# Antibody Fv substitutions against a chromo domain-containing protein from Aphanomyces

The target is a chromo domain-containing protein from Aphanomyces, possibly shown as just one domain: MLKVKSIAGHKFVPDVKDFMLEVLWEGSEDIESSWEPLQKLRHECPAVVKNYVEGVKKASEGDALRKAMKQGSAKN

The starting antibody Fv, with VH and VL each numbered sequentially from 1: VH: QVQLQQPGAELVKPGASVRLSCKASGYTFTRYGHYWVRQRPGQGLQSIGGILPRYGIINFNERFKTKATLTVDKSSSIAYLQLNSLTSEDSAVYYCTRLDIRQPSLGFDYWGQGTLVTVSA VL: DIQMTQTTSSLSASLGDRVTISCRASQDVSNYVNWYQQKPDGTVKLLIYYANNLQSGVSSRFSGSGSGTDYSLTIKNLEQEDIATYFCQQYKDSSRTFGGGTKLEIK

The two are predicted to dock like this:
């Protein structure tokens, strides 16, 4: 069973119509990092996602992520 | 050695359907998007659409949504483009290409050699 | 959806020249523009991504510029191998529309 170690980055991917987060997996050096949609990860790993977003140094990027999380929450 | 292998040509009758294949090798198939681009004789490139197998996402250009069907065979690493109700206007070269969403480019970095589809009575 | 227009369909230039190929989007595409080269044999190569970034392995003679709706590809010190058709592509949305192409010939 793989646990999320951390989130290494983010970017918006128009083909997915979402932000993608780079997930680093704990306990397995043989597994490549995974890029996962923000809307999926915020439900599966809410604390890890919140912690990453709060640590985003560039304010405009952090604001865009927080806005995307609010909009997804309203839809659910 | 990234490769996208396509048959060189297909000759088909008007009104028929054809399923074009694109066999991928040298990379993990499901980690990439697989896209299709059409080029009619003497004309430019037209995006048809693509599949992101890892995320279950299919993207189509609106003009192709009834003409084409996109599928993949994950176990064989093959992307398919099916073209329906063929007319002479569908005669073109059909390229497959890939998209690595992990790359900063978000561009089509490797292309197949294309399949020339000829629709002839 | 978003249309990309390359009004110059054909361009003739001499070896050593600097040429600029233009592309206009029907709406703001926020630098989500790539440039491709298609050689006469049909092979296609990504040159420039996100409006102005050089793809790995591509000659620094190529550069991209622009913003909003107006984008350009510049080729300096033109060489014989640059004979090709050049396409812009928007990826602001998933339709990934190409421009009509600009064919470059060496006179």
């Amino acid at each position: 069973m793989l646990k999320v170690k951390s989130i290494a980055g983010h970017k918006f991917v128009p083909d997915v119509k979402d932000f993608m987060l780079e997930v680093l997996w704990e306990g397995s050096e043989d597994i490549e990092s995974s890029w996962e949609p923000l809307q999926k990860l915020r439900h599966e790993c809410p604390a890890v996602v919140k912690n990453y977003v709060e640590g985003v140094k560039k304010a405009s990027e952090g604001d865009a992520l927080r806005k995307a999380m609010k909009q997804g929450s309203a839809k659910n | 050695q990234v490769q996208l292998q396509q048959p060189g040509a297909e000759l088909v009758k008007p009104g028929a359907s054809v399923r074009l294949s694109c066999k991928a090798s040298g990379y993990t198939f499901t980690r990439y998007g697989h896209y299709w681009v059409r080029q009619r004789p003497g004309q430019g490139l037209q995006s048809i659409g693509g599949i992101l197998p890892r995320y279950g996402i299919i993207n189509f250009n609106e003009r192709f949504k009834t003409k084409a069907t996109l599928t993949v065979d994950k176990s064989s690493s093959i992307a398919y483009l099916q073209l329906n109700s063929l007319t002479s206007e569908d005669s073109a070269v059909y390229y497959c290409t890939r998209l690595d969403i992990r790359q900063p480019s978000l561009g089509f970095d490797y292309w197949g050699q294309g399949t020339l589809v000829t629709v002839s009575a | 959806d978003i249309q990309m227009t390359q009004t110059t369909s054909s361009l003739s230039a001499s070896l050593g020249d600097r040429v600029t190929i233009s592309c206009r989007a029907s709406q703001d595409v926020s630098n989500y523009v790539n440039w491709y080269q298609q050689k006469p044999d049909g092979t296609v190569k990504l040159l420039i991504y996100y409006a102005n970034n050089l793809q790995s392995g591509v000659s620094s003679r190529f550069s991209g510029s622009g913003s909003g709706t107006d984008y350009s590809l510049t080729i300096k010190n033109l060489e014989q191998e640059d004979i090709a058709t050049y396409f812009c592509q928007q990826y602001k949305d998933s339709s990934r529309t190409f421009g009509g192409g600009t064919k470059l010939e060496i006179k």

Structures and outcomes alike are computed, not measured: each variant is ranked by how a structure prediction model scores its interface.

## VH loops H2 and H3

Trial 1 makes three substitutions: Y55V in VH, with Y91P and D93N in VL. Y55 sits in CDR-H2, where it packs on the target's M20 and P37 and its side chain hydrogen-bonds to the backbone of W35. The two VL residues, both in CDR-L3, only graze the target's P14. The variant ranks far lower than the starting design, which remains the reference. The model no longer settles on a believable docked arrangement, so there are no new contacts to read. Valine has neither the ring nor the hydroxyl of tyrosine, which probably hurts, but three changes made together can't be separated here.

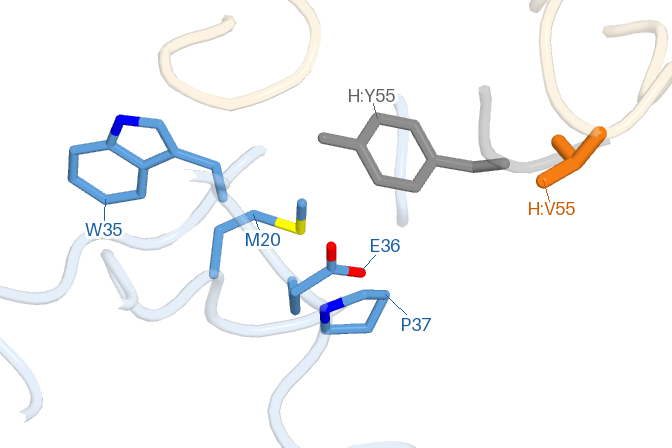
Y55V in VH, with the variant laid onto the earlier design's pose, near the target's M20, W35, E36 and P37; the old side chain is gray, the new one orange and the target's residues blue. These views use one predicted model apiece and draw its polar contacts as dashes; some don't hold up in repeat predictions, and the text doesn't count them.

Trial 2 tests position 55 alone, with Y55T in VH. The tyrosine being replaced is the same one, with its packing on M20 and P37 and its bond to the W35 backbone. Again the variant comes out far behind the reference, which stays in place, and again the docked pose is lost. Threonine keeps a hydroxyl but is much smaller and has no ring, so a likely reading is that a polar group alone can't replace the tyrosine's broad contact surface.

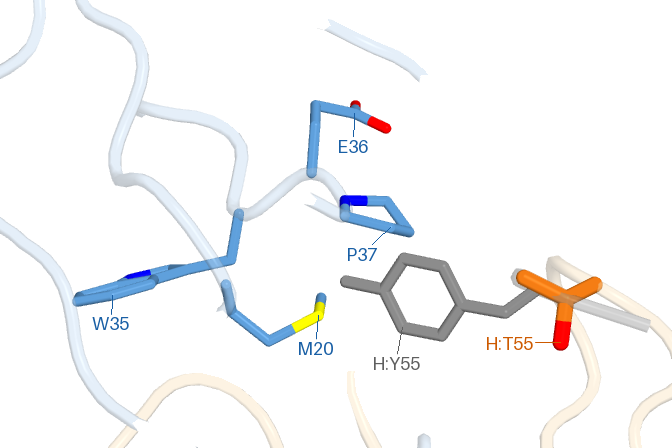
Y55T in VH, with the variant laid onto the earlier design's pose, near the target's M20, W35, E36 and P37.

Trial 3 moves to CDR-H3 with a single substitution, L106Y in VH. The leucine lightly touches the target's K11 and F12. By the score the tyrosine variant is inferior, and the reference doesn't change. Y106 makes no lasting contact of its own, and its neighbors suffer: I101 and Q103 both lose their backbone hydrogen bonds to K11, and I101 stops packing on M20. R102 gains a backbone hydrogen bond to W35, which doesn't make up the difference. Perhaps the larger, more polar side chain disturbs the way the loop rests on the target.

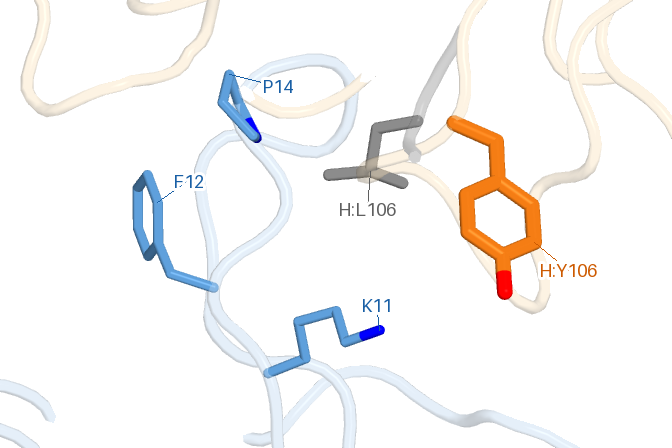
L106Y in VH, near the target's K11, F12 and P14.

Trial 4 returns to CDR-H2 with I57V in VH. I57 packs on the target's V16. The variant ranks level with the reference, which is kept. V57 reaches the target only lightly, at D15, while I101 trades its packing on M20 for packing on W35. Valine is one carbon shorter than isoleucine but just as greasy, which may be why so little is lost.

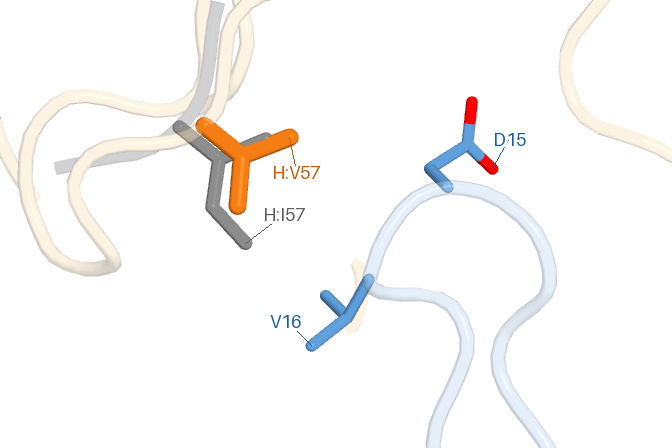
I57V in VH, near the target's D15 and V16.

## Charged residues and the leucine in H2

Trial 5 combines R31H and R102E in VH with D93F in VL. Both arginines form salt bridges with the target's E32, R31 from CDR-H1 and R102 from CDR-H3, and R102 also packs on W35. D93 is the residue that grazes P14. The prediction places this variant far behind the reference, which stands, and no credible pose survives. Glutamate at 102 would put a negative charge where a positive one had met the acidic E32, a plausible source of repulsion, though the other two substitutions may share the blame.

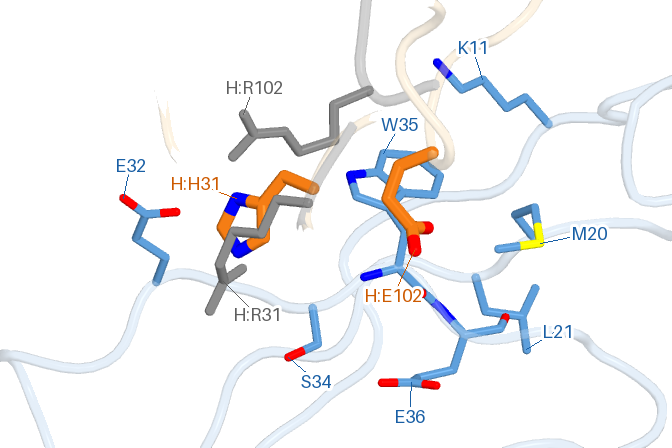
R31H and R102E in VH, with the variant laid onto the earlier design's pose, near the target's K11, M20, L21, E32, S34, W35 and E36.

Trial 6 is the single substitution L52S in VH. L52, in CDR-H2, packs against the target's D15. The serine variant is ranked far lower, the reference holds, and the model can't place the binder with confidence. Serine is smaller and polar, so the likely cost is the leucine's hydrophobic bulk.

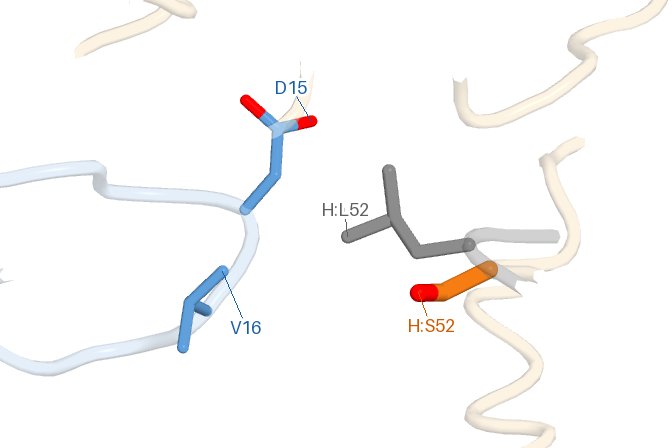
L52S in VH, with the variant laid onto the earlier design's pose, near the target's D15 and V16.

## VH position 102 and the light-chain loops

Trial 7 pairs Y32F with R102S, both in VH. Y32 is in CDR-H1 and has no lasting contact with the target; R102 is the arginine that bridges to E32 and packs on W35. This variant ranks higher and becomes the new reference. F32 still makes no steady contact, and S102 only brushes K11 and W35. I101 loses its packing on M20, while Y32 of VL now packs on the target's P14. On paper more contact is lost than gained, so the contacts don't explain the improvement. They do suggest that a second arginine at E32 is dispensable while R31 keeps its salt bridge there.

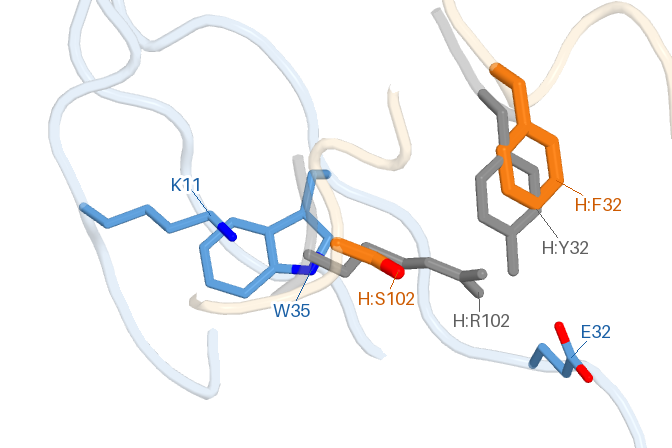
Y32F and R102S in VH, near the target's K11, E32 and W35.

Trial 8 brings together R54V and S102D in VH and Y32R in VL. R54, in CDR-H2, hydrogen-bonds to the target's S34 and forms a salt bridge with E36. S102 has its light touch on K11 and W35, and VL Y32, in CDR-L1, packs on P14. The result is far inferior by the score, the reference is unchanged, and the pose is lost. Valine carries no charge to pair with the acidic E36, which probably matters, but the trial can't weigh that against the other two changes.

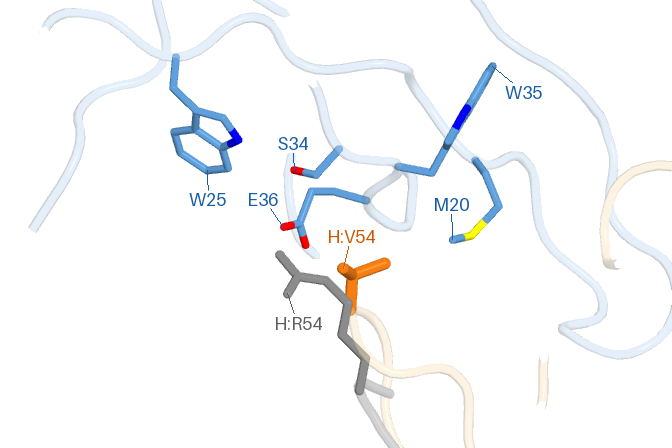
R54V in VH, near the target's M20, W25, S34, W35 and E36.

Trial 9 substitutes S102N in VH together with Y32S and Y91F in VL. The residues replaced are the serine that brushes K11 and W35, the tyrosine packed on P14, and another tyrosine that grazes P14. Compared with the reference, the variant falls behind, and it isn't carried forward. Yet several contacts appear: N102 makes a backbone hydrogen bond to K11 and packs on W35, while VH N59 and VL S94 each hydrogen-bond to K17. On the other side, S32 loses the packing on P14, and F91 touches P14 as lightly as before. Losing an aromatic ring at VL 32 may outweigh the gains, though the combination leaves that open.

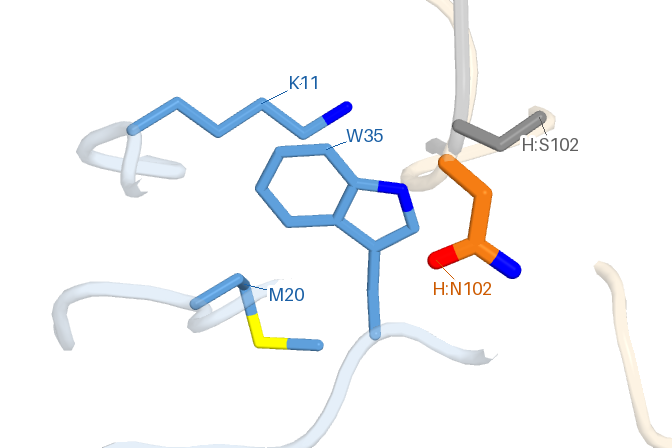
S102N in VH, near the target's K11, M20 and W35.

## Contacts around D15 and K11

Trial 10 joins N59K in VH to R96H in VL. The side chain of N59, in CDR-H2, hydrogen-bonds to the backbone of the target's D15, and R96, in CDR-L3, forms a salt bridge with D15. The pair ranks far below the reference, which remains, and no reliable pose is found. Histidine is mostly uncharged at neutral pH, so it is likely a weaker partner for an acidic residue than arginine. How much N59K contributes is unknown.

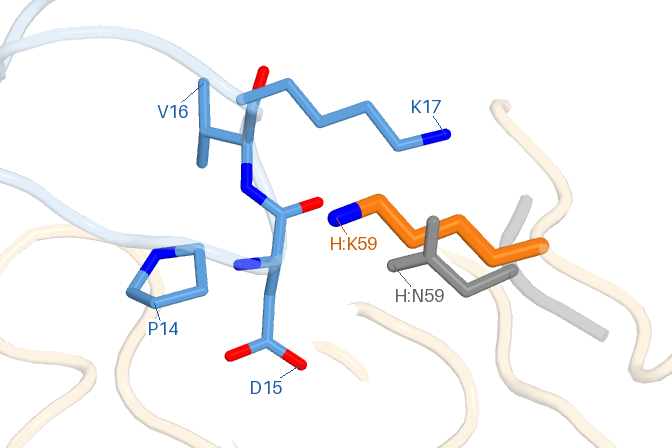
N59K in VH, with the variant laid onto the earlier design's pose, near the target's P14, D15, V16 and K17.

Trial 11 combines I101Q in VH with S94F in VL. I101 makes a backbone hydrogen bond to K11 and packs on V13; S94 lightly touches P14, D15 and K17. The variant comes out far behind, and the reference stays. Here a pose does survive. F94 packs on D15 and K17, Y55 packs on V16, and N59 hydrogen-bonds to K17. But Q101 merely skims M20, and hydrogen bonds disappear from Q103 to K11, from Y55 to the W35 backbone and from R54 to S34. Glutamine is polar, so it is probably a poor substitute for isoleucine against the hydrophobic V13, with S94F as a possible accomplice.

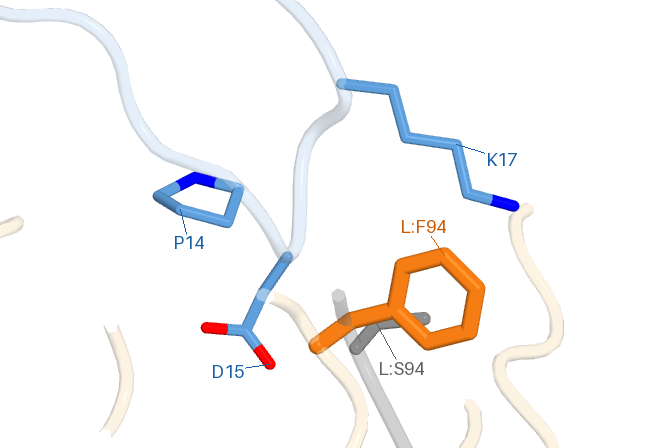
S94F in VL, near the target's P14, D15 and K17.

Trial 12 sets Q103Y in VH beside Y91H in VL. Q103 holds K11 through a backbone hydrogen bond, and Y91 grazes P14. In the prediction this variant is inferior, so the reference is retained. Y103 only touches K11 in passing, its backbone bond gone, and H91 is no closer to P14 than the tyrosine was. L52 gains packing on V16 and N59 a hydrogen bond to K17, while R54 loses S34 and VL Y32 loses P14. The bulk of tyrosine may keep the backbone at 103 from its usual contact, but Y91H can't be excluded as a cause.

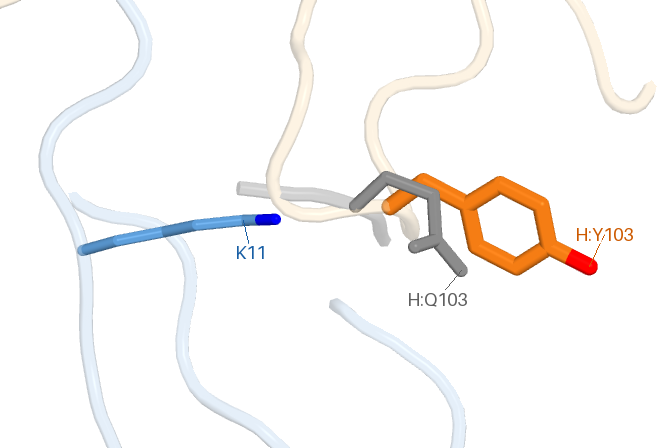
Q103Y in VH, near the target's K11.

## Light-chain loops L1 and L3

Trial 13 is a single substitution, K92Y in VL. K92, in CDR-L3, makes slight contact with the target's P14 and N76. The tyrosine variant is superior by the score and takes over as the reference. Y92 packs on N76 and makes a backbone hydrogen bond to it, and Y32 nearby now packs on and hydrogen-bonds to the same residue. With only one change, the gain belongs to K92Y. A flat aromatic ring probably offers N76 a better packing surface than a flexible, charged lysine.

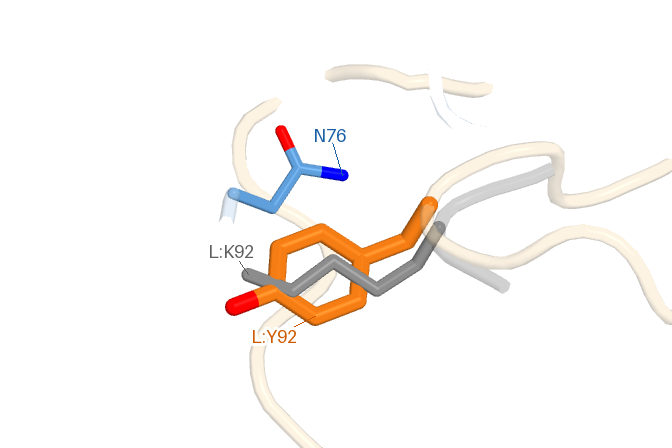
K92Y in VL, near the target's N76.

## VH loops again

Trial 14 makes L52F and L99E, both in VH. The two leucines, from CDR-H2 and CDR-H3, each pack on D15. Far lower is where this variant ranks; the reference survives and the docked pose does not. Glutamate at 99 would bring a negative charge up to the acidic D15, a likely clash of like charges. That leaves the effect of phenylalanine at 52 unresolved.

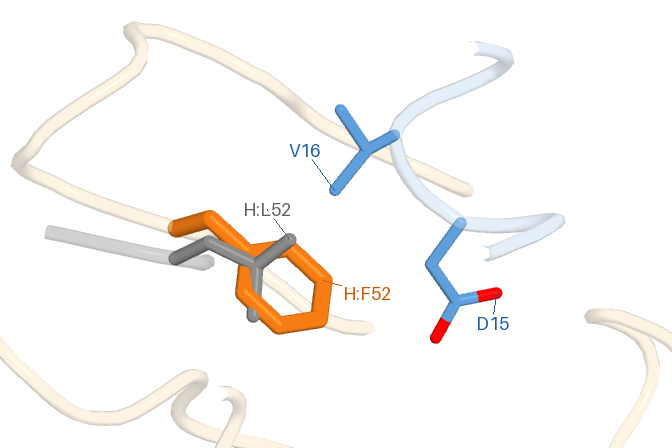
L52F in VH, near the target's D15 and V16.

Trial 15 revisits position 57 with I57M in VH, replacing the isoleucine that packs on V16. The two designs are about even in the ranking, and the reference is kept. M57 still packs on V16, Y55 joins it there, and R31 loses a hydrogen bond to the backbone of S33. Methionine is also hydrophobic, which fits the small effect.

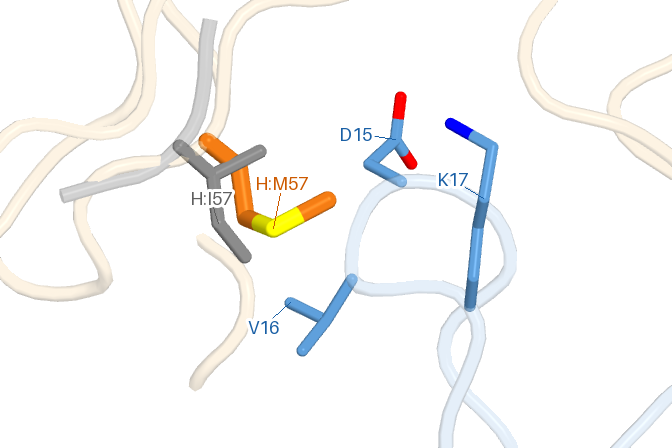
I57M in VH, near the target's D15, V16 and K17.

Trial 16 substitutes R31K and P104D in VH. R31 forms its salt bridge with E32 and hydrogen-bonds to the S33 backbone; P104, in CDR-H3, just touches K11. There is no real difference in rank, and the reference stays as it is. K31 keeps the salt bridge but not the bond to S33, and D104 has no steady contact. Lysine preserves the positive charge, which seems to be what E32 chiefly needs.

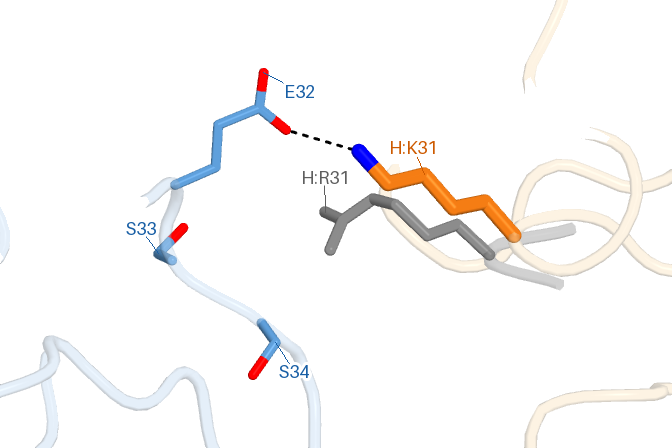
R31K in VH, near the target's E32, S33 and S34.

Trial 17 alters CDR-H3 at three places in VH: I101V, Q103K and D109E. I101 packs on V13 and makes a backbone hydrogen bond to K11, Q103 makes another to K11, and D109 has no steady contact. The variant performs on a par with the reference, which isn't replaced. V101 and K103 reproduce the contacts of the residues they replace, and E109 remains out of reach. S102 adds a backbone hydrogen bond to K11 as R31 drops the one to S33. Each substitution is mild in size or polarity, consistent with a flat result.

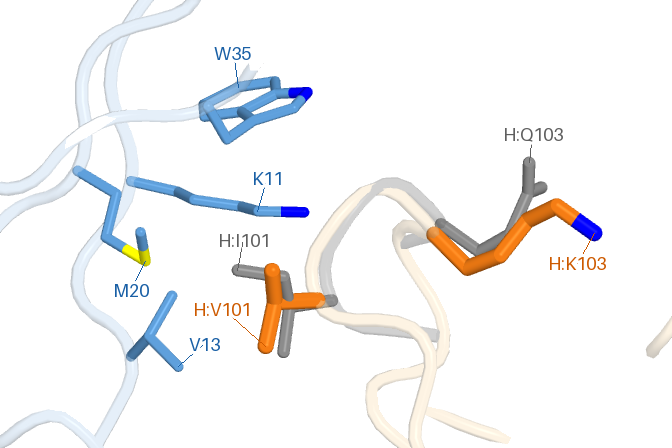
I101V and Q103K in VH, near the target's K11, V13, M20 and W35.

## Both chains together

Trial 18 combines Q103K in VH with Y32H and Y92F in VL. Q103 has its backbone bond to K11, while Y32 and Y92 both pack on and hydrogen-bond to N76, Y92 through its backbone. This variant comes out ahead and becomes the reference. K103 and F92 keep all the contacts of their predecessors. H32 keeps its hydrogen bond to N76 but not the packing, and S94 gains a hydrogen bond to K17. Phenylalanine retains the ring and drops only a hydroxyl, so it plausibly preserves what matters at 92; which substitution brings the gain can't be told.

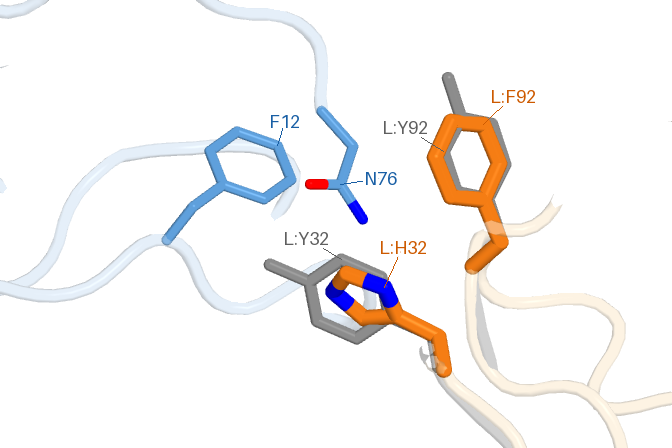
Y32H and Y92F in VL, near the target's F12 and N76.

## The final design

The variant from trial 18 is the best overall. It carries Y32F, R102S and Q103K in VH and Y32H and K92F in VL, ranks far higher than the starting design, and has a confidently predicted interface. Whether it binds in reality is unknown.

The final sequence: VH: QVQLQQPGAELVKPGASVRLSCKASGYTFTRFGHYWVRQRPGQGLQSIGGILPRYGIINFNERFKTKATLTVDKSSSIAYLQLNSLTSEDSAVYYCTRLDISKPSLGFDYWGQGTLVTVSA VL: DIQMTQTTSSLSASLGDRVTISCRASQDVSNHVNWYQQKPDGTVKLLIYYANNLQSGVSSRFSGSGSGTDYSLTIKNLEQEDIATYFCQQYFDSSRTFGGGTKLEIK

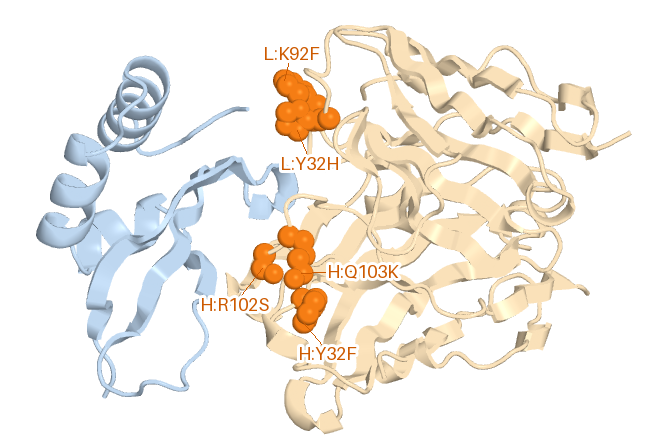
The whole final complex, with the target in pale blue, the binder in pale orange and the side chains that differ from the start as orange spheres.

## What this target wants from a binder

The predictions favor a large aromatic at VH 55, set against M20, W35 and P37; small replacements there fare very badly, and threonine does so on its own. They favor leucine at VH 52 over serine, while phenylalanine is untested by itself. VH 57 asks only for a hydrophobic side chain beside V16, since isoleucine, valine and methionine rank alike.

Charge should complement the target's acids. A positive residue at VH 31 suits E32, and lysine serves about as well as arginine. R54 facing E36 and VL R96 facing D15 look worth keeping, though each was replaced only in company. Acidic side chains at VH 99 or 102 are best avoided near D15 and E32, with the same reservation. Serine at 102 belongs to an improved design, but its own share is unproven.

Along K11, CDR-H3 works largely through its backbone. Isoleucine or valine at VH 101 and glutamine or lysine at 103 preserve those bonds, whereas glutamine at 101 and tyrosine at 103 appear in weaker-ranked combinations. L106 is better left alone than changed to tyrosine.

In VL, an aromatic at 92 is the clearest gain, resting on N76. Tyrosine or histidine at VL 32 can support it, while serine and arginine there occur only in variants that rank lower. One caution: N76 is the last residue of the target sequence shown, and chain ends are often flexible, so contacts with it deserve less trust than those with the strands.